# Redesigning a nanobody against molybdopterin synthase sulfur carrier subunit

The target is the molybdopterin synthase sulfur carrier subunit from Cerasicoccus.

Target sequence: MKSVTMLYFAQLSAQAGCAEERWETDVSSLQELFAELKQQHTWTLSLNKVRFARNDAFCAADESFDDGDVLAIMPPMSGG

Starting nanobody, numbered sequentially: QVQLAESGGGLVQPGGSLRLSCSASGGDGVILRDGWYRQAPGKQRELVASIRNYEGITTNYADSVKGRFTISRDNVEKRVYLEMNNLKPEDTAVYYCNARLLTSEYWGQGTQVTVSS

All structures and binding changes here are computed, with none confirmed by measurement.

## L32→F/G56→Y

When L32→F/G56→Y enters the starting nanobody, our first reference, predicted binding declines. The binder's L32 rests against target F9, while its G56 makes no steady contact. The variant has no reliable pose, so neither new ring can be singled out.

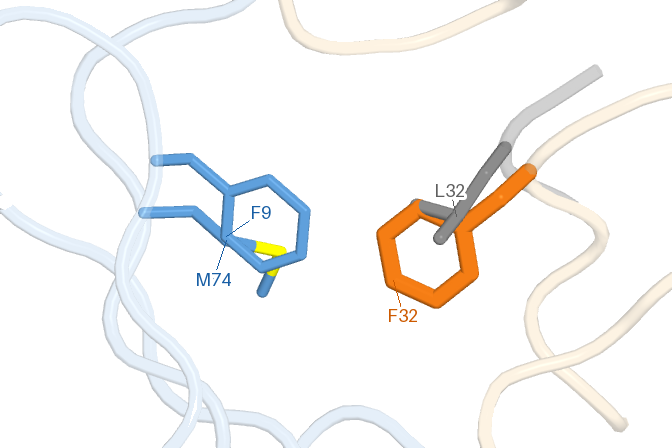
L32→F near target F9 and M74, with the old side chain gray, the new one orange and target residues blue. Here and below, any dashes link polar atoms that lie close in one sampled model; the text follows the consensus of the predictions, so the two can differ.

## L102→R

If L102→R were made, binding would probably be severely compromised. The binder's L102, in CDR3, nestles against target L7, F9, D56 and A72, and its backbone hydrogen-bonds to D56. Arginine yields no dependable pose, plausibly because a long, charged side chain suits this mostly greasy patch poorly.

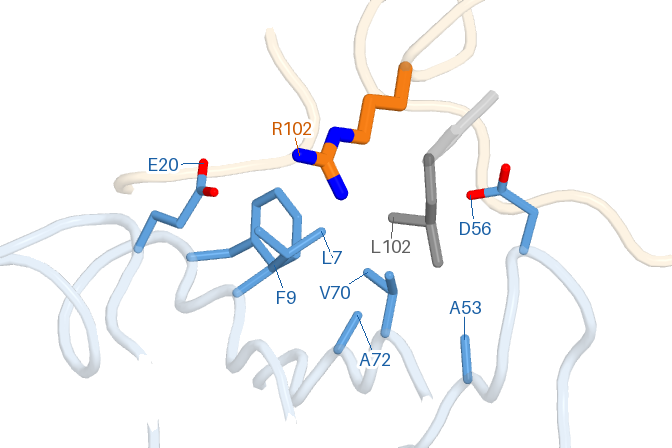
L102→R among target L7, F9, D56 and A72.

## L101→N/T103→H

Probably, L101→N/T103→H leaves the binder holding the target far less tightly. In the reference, L101 leans on target D56, while T103 touches target V70 and hydrogen-bonds to D56 through both backbone and side chain. The variant's placement is uncertain, and either replacement could be responsible.

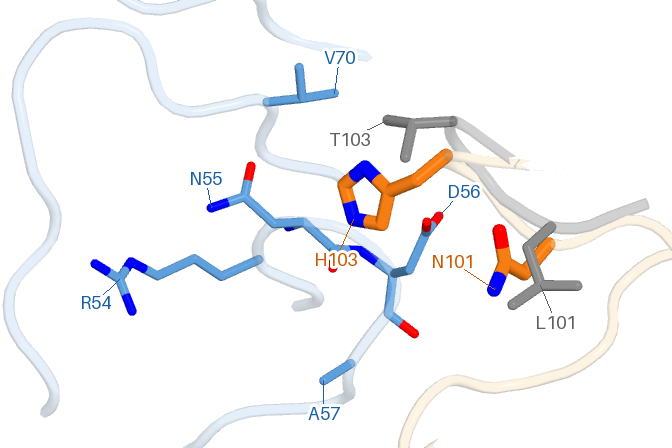
L101→N/T103→H laid onto the reference pose, near target N55, D56 and V70.

## L102→I/S104→T

With L102→I/S104→T, predicted binding weakens. The binder's S104 normally hydrogen-bonds to target D56, and threonine keeps a hydroxyl just as isoleucine keeps leucine's greasiness. Both branch close to the backbone, however, which may be awkward here, though no trustworthy pose emerges to show it.

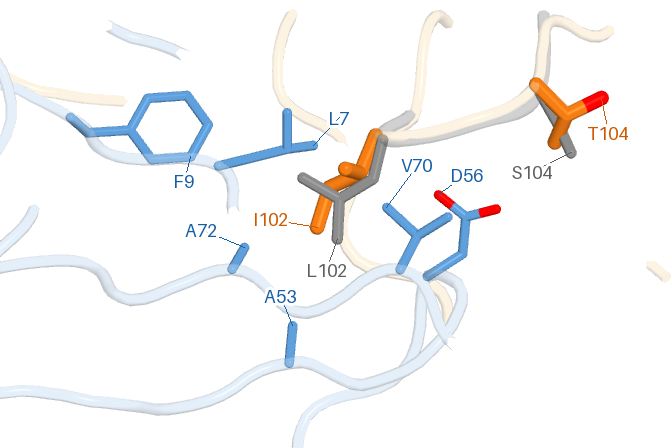
L102→I/S104→T near target L7, F9, D56 and A72.

## L32→Y/L102→V

Making L32→Y/L102→V would probably damage binding badly. Both original leucines touch target F9, and the variant finds no convincing pose. Valine may be too short or tyrosine too bulky, but the pairing hides their separate effects.

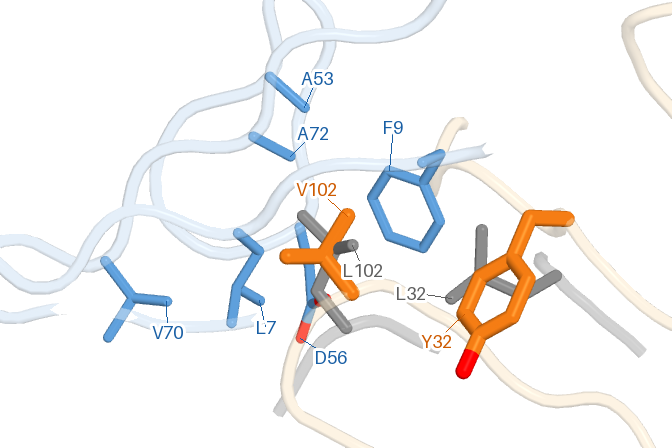
L32→Y/L102→V near target L7, F9 and A72.

## L102→T

L102→T likely loosens the binder's grip. The model cannot place this variant with confidence, but a short, polar threonine would presumably cover target L7, F9 and A72 less well than leucine does.

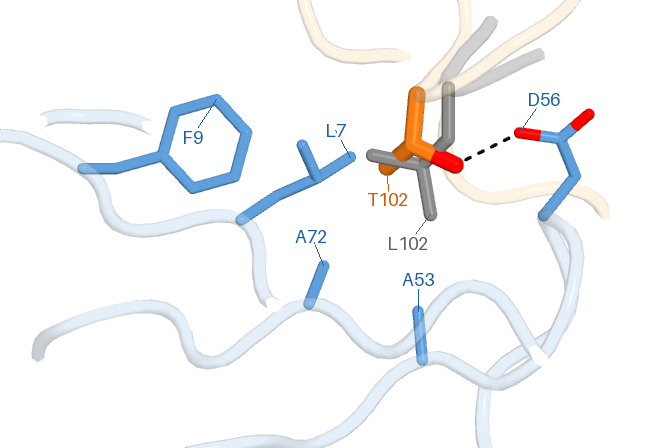
L102→T beside target L7, F9 and A72.

## E55→L/T103→I

When E55→L/T103→I is introduced, predicted binding holds steady. At binder position 55, in CDR2, leucine keeps glutamate's contact with target F9 but loses the packing and hydrogen bond to A10. The binder's I103 gives up threonine's side-chain bond to target D56, keeps the backbone bond and V70 contact, and reaches target N55.

The neighboring L102 also gains target N55 while losing its packing against L7 and D56. Gains and losses may cancel, and the reference stays as it is.

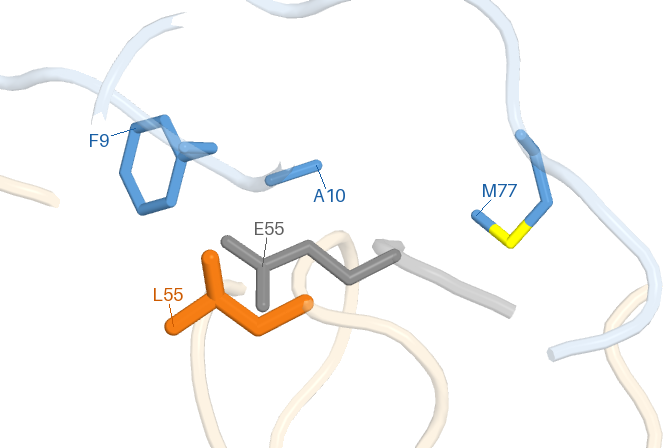
E55→L near target F9, A10 and M77.

## L101→K

If L101→K were made, binding would probably suffer. Lysine might seem a natural partner for the acidic target D56, which the binder's L101 lies against. Yet no reliable pose supports a salt bridge, and leucine's packing may simply be more useful.

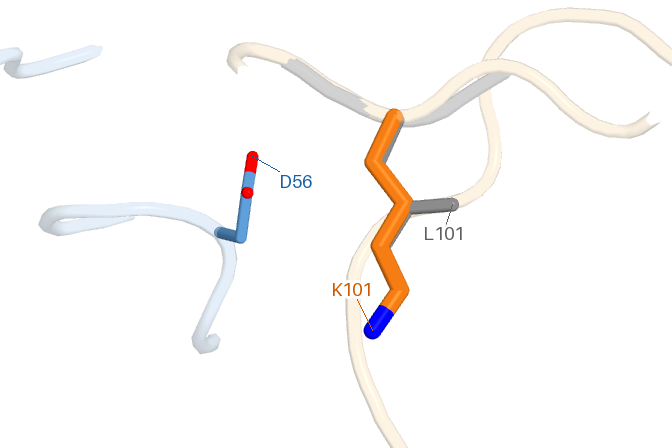
L101→K beside target D56.

## L102→N

Probably, L102→N leaves the binder attached much more weakly. Asparagine is roughly leucine's size, but its polar amide seems a poor match for target L7, F9 and A72. Its pose is unresolved, so this remains an inference.

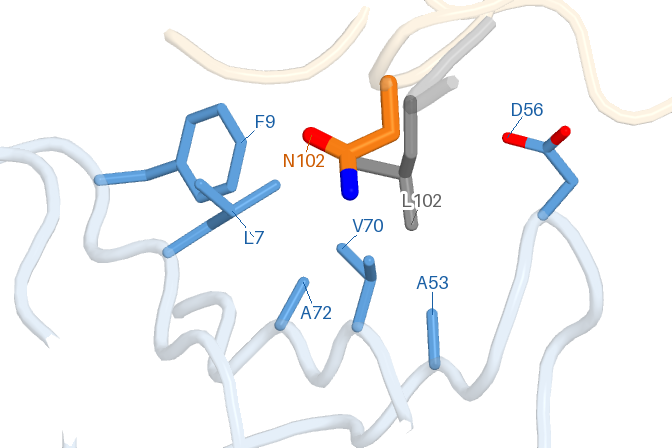
L102→N laid onto the reference pose, among target L7, F9 and A72.

## Y54→H

With Y54→H, predicted binding is essentially unchanged. The binder's Y54 sits against target F9 and M74, whereas the smaller histidine only grazes these and M77. The contacts do not explain why that costs so little, and tyrosine stays.

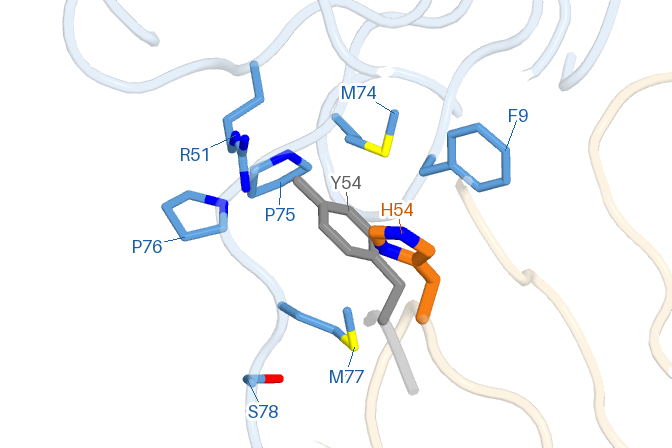
Y54→H near target F9, M74 and M77.

## V30→W/E55→D

Making V30→W/E55→D would probably impair binding. The binder's V30, in CDR1, fits against target D56, A57, F58 and M74, with a backbone-to-backbone hydrogen bond to D56. Tryptophan could crowd that space, but with E55 also shortened and no credible pose, the cause is uncertain.

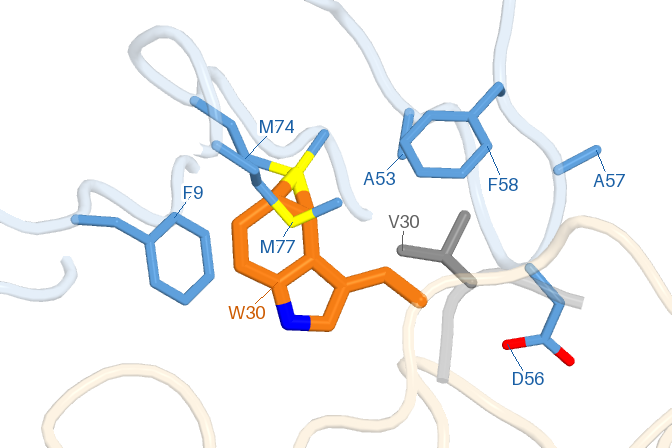
V30→W near target D56, A57, F58 and M74.

## V30→I/L102→F

V30→I/L102→F likely weakens the binder's hold. Both replacements enlarge hydrophobic side chains that already touch several target residues. The complex cannot be modelled confidently, and one or both sites may lack spare room.

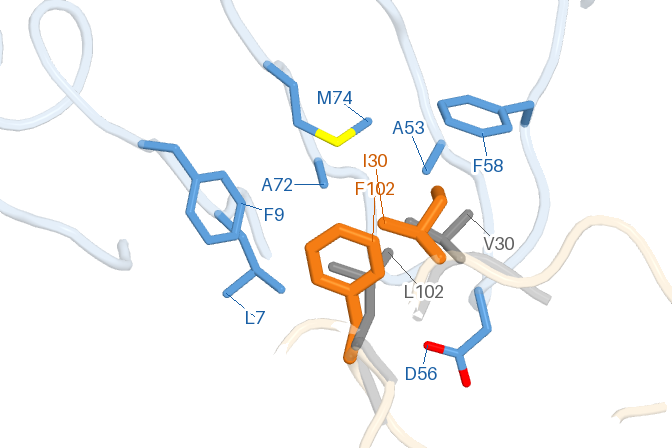
V30→I/L102→F near target L7, F9, F58 and M74.

## Y54→P

When Y54→P enters the reference, predicted binding falls, and no dependable pose remains. Proline removes the aromatic ring lying against target F9 and M74 and constrains the CDR2 backbone. Either effect could explain why it fares worse than histidine.

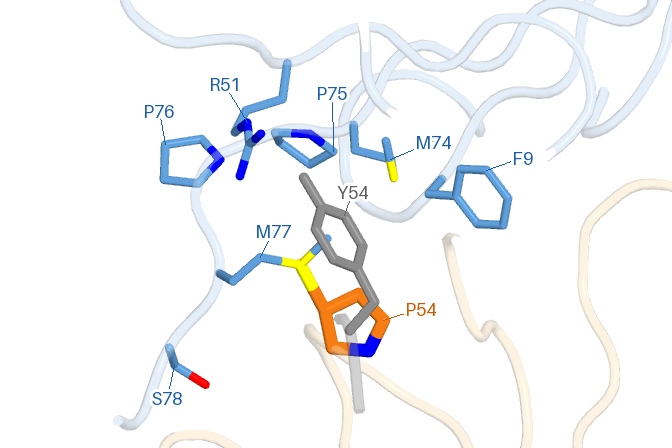
Y54→P near target F9 and M74.

## S104→Y

If S104→Y were made, binding would probably be compromised. Tyrosine carries its hydroxyl much farther out than serine, perhaps too far to preserve the hydrogen bond to target D56. The pose is too uncertain to tell.

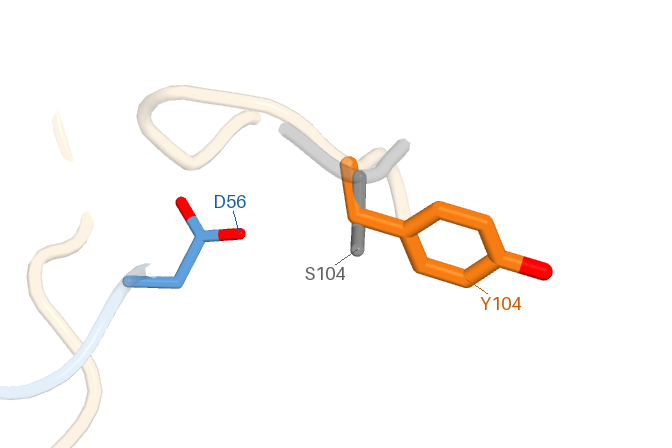
S104→Y beside target D56.

## D28→N/E55→D

Probably, D28→N/E55→D leaves the binder gripping more tightly, and this variant becomes the reference. The binder's D28 had no steady contact, but N28 lies against target F58 and hydrogen-bonds to its backbone through both main chain and side chain. An amide can donate a hydrogen bond where a carboxylate cannot.

The binder's D55 keeps the contact with target F9 and the bond to A10's backbone, though it stops packing against A10. Elsewhere, binder N53 and N75 meet target M77, and binder L102 reaches target V70. The new F58 contacts are a tempting explanation, but neither replacement is tested alone.

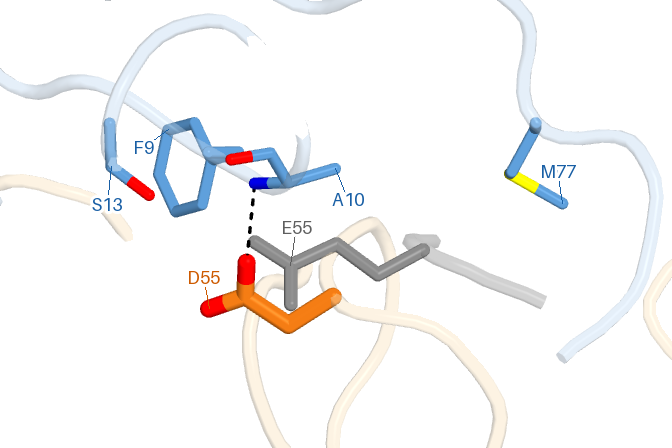
E55→D near target F9, A10 and S13.

## T103→I

When T103→I is introduced into this new reference, predicted binding improves, so it is carried forward. Isoleucine loses threonine's side-chain bond to target D56 and its contact with target N55. It retains the backbone bond and packs against D56 and V70.

The hydroxyl therefore looks dispensable, and a greasier side chain may suit V70 better. The earlier neutral result could reflect a cost from the accompanying E55→L, although the backgrounds differ.

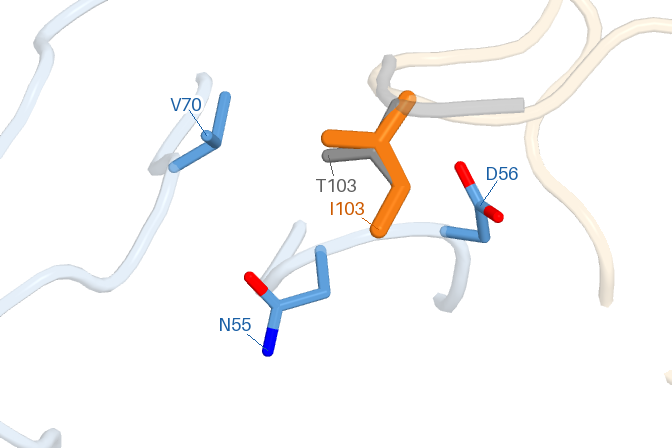
T103→I near target N55, D56 and V70.

## D55→G

Making D55→G would probably reduce binding. Binder position 55 loses its contact with target F9 and its hydrogen bond to A10's backbone, and now merely brushes A10. The binder's L102 also slips away from target V70. A side chain at 55 apparently helps seat the loop.

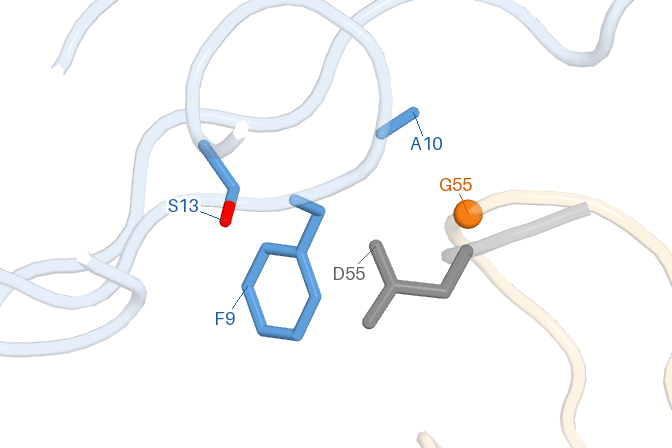
D55→G near target F9 and A10.

## S104→N

S104→N likely leaves binding about as tight as before. Like serine, asparagine hydrogen-bonds to target D56 through both backbone and side chain, suggesting that either small polar group can serve. The reference keeps serine.

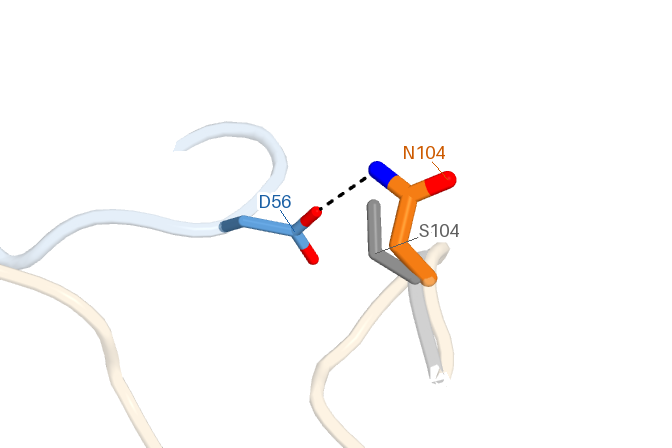
S104→N beside target D56.

## G29→A/N53→F

With G29→A/N53→F, predicted binding strengthens, and both replacements are kept. The binder's A29 skims target D56 and F58 as glycine did, and now A57 too. Its F53 settles against target M77, which asparagine only grazed in the current reference.

Binder N75 loses target M77, and binder L102 loses target V70. An aromatic ring is a good partner for methionine, and alanine may steady CDR1, but their contributions cannot be separated.

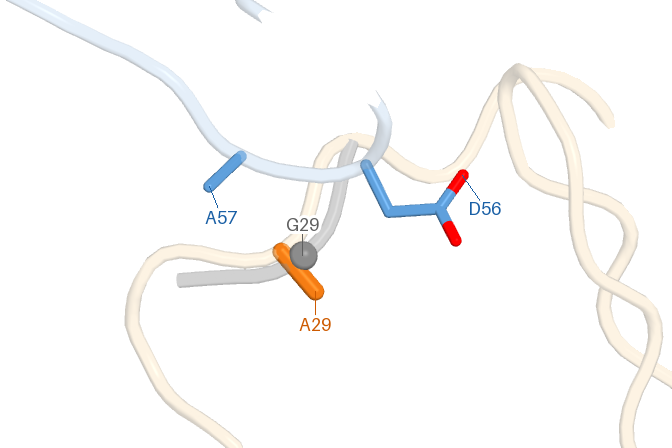
G29→A beside target D56 and A57.

## What this target wants

The best design carries D28→N/G29→A/N53→F/E55→D/T103→I. It is predicted to bind far better than the starting nanobody, with moderate confidence in the modelled interface.

Final sequence: QVQLAESGGGLVQPGGSLRLSCSASGGNAVILRDGWYRQAPGKQRELVASIRFYDGITTNYADSVKGRFTISRDNVEKRVYLEMNNLKPEDTAVYYCNARLLISEYWGQGTQVTVSS

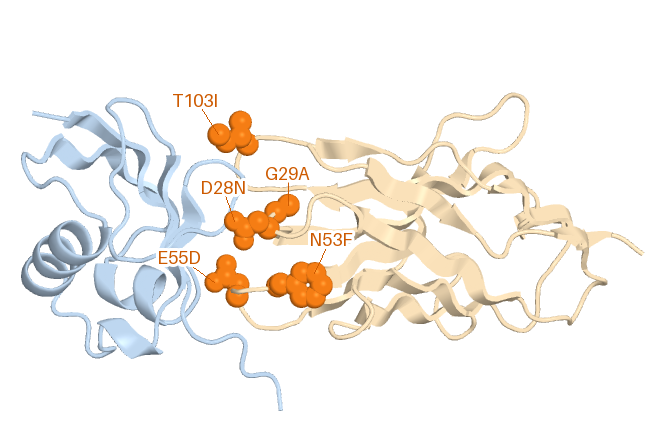
The final complex, with the target pale blue, the binder pale orange and the side chains that differ from the start as orange spheres.

The predictions favor a binder that surrounds target D56 with backbone hydrogen bonds, here from positions 30, 102, 103 and 104, and covers the nearby hydrophobic surface. Leucine is preferred at 102, where it finally contacts target L7, A53, N55 and A72. Every variant replacing it fares worse, especially arginine and asparagine among the single replacements. Beside it, the models favor leucine over lysine at 101, isoleucine at 103 against target V70, and serine or asparagine at 104.

In CDR1, the favored design has N28 bonding to target F58, a small A29, a compact V30 and L32 against target F9. In CDR2, it places F53 on target M77, a ring at 54 by target F9 and M74, and D55 within reach of target A10's backbone.

The predictions argue against proline at binder position 54, glycine at 55 and tyrosine at 104. Larger side chains at 30 and 32 also look risky, though that evidence comes only from paired replacements.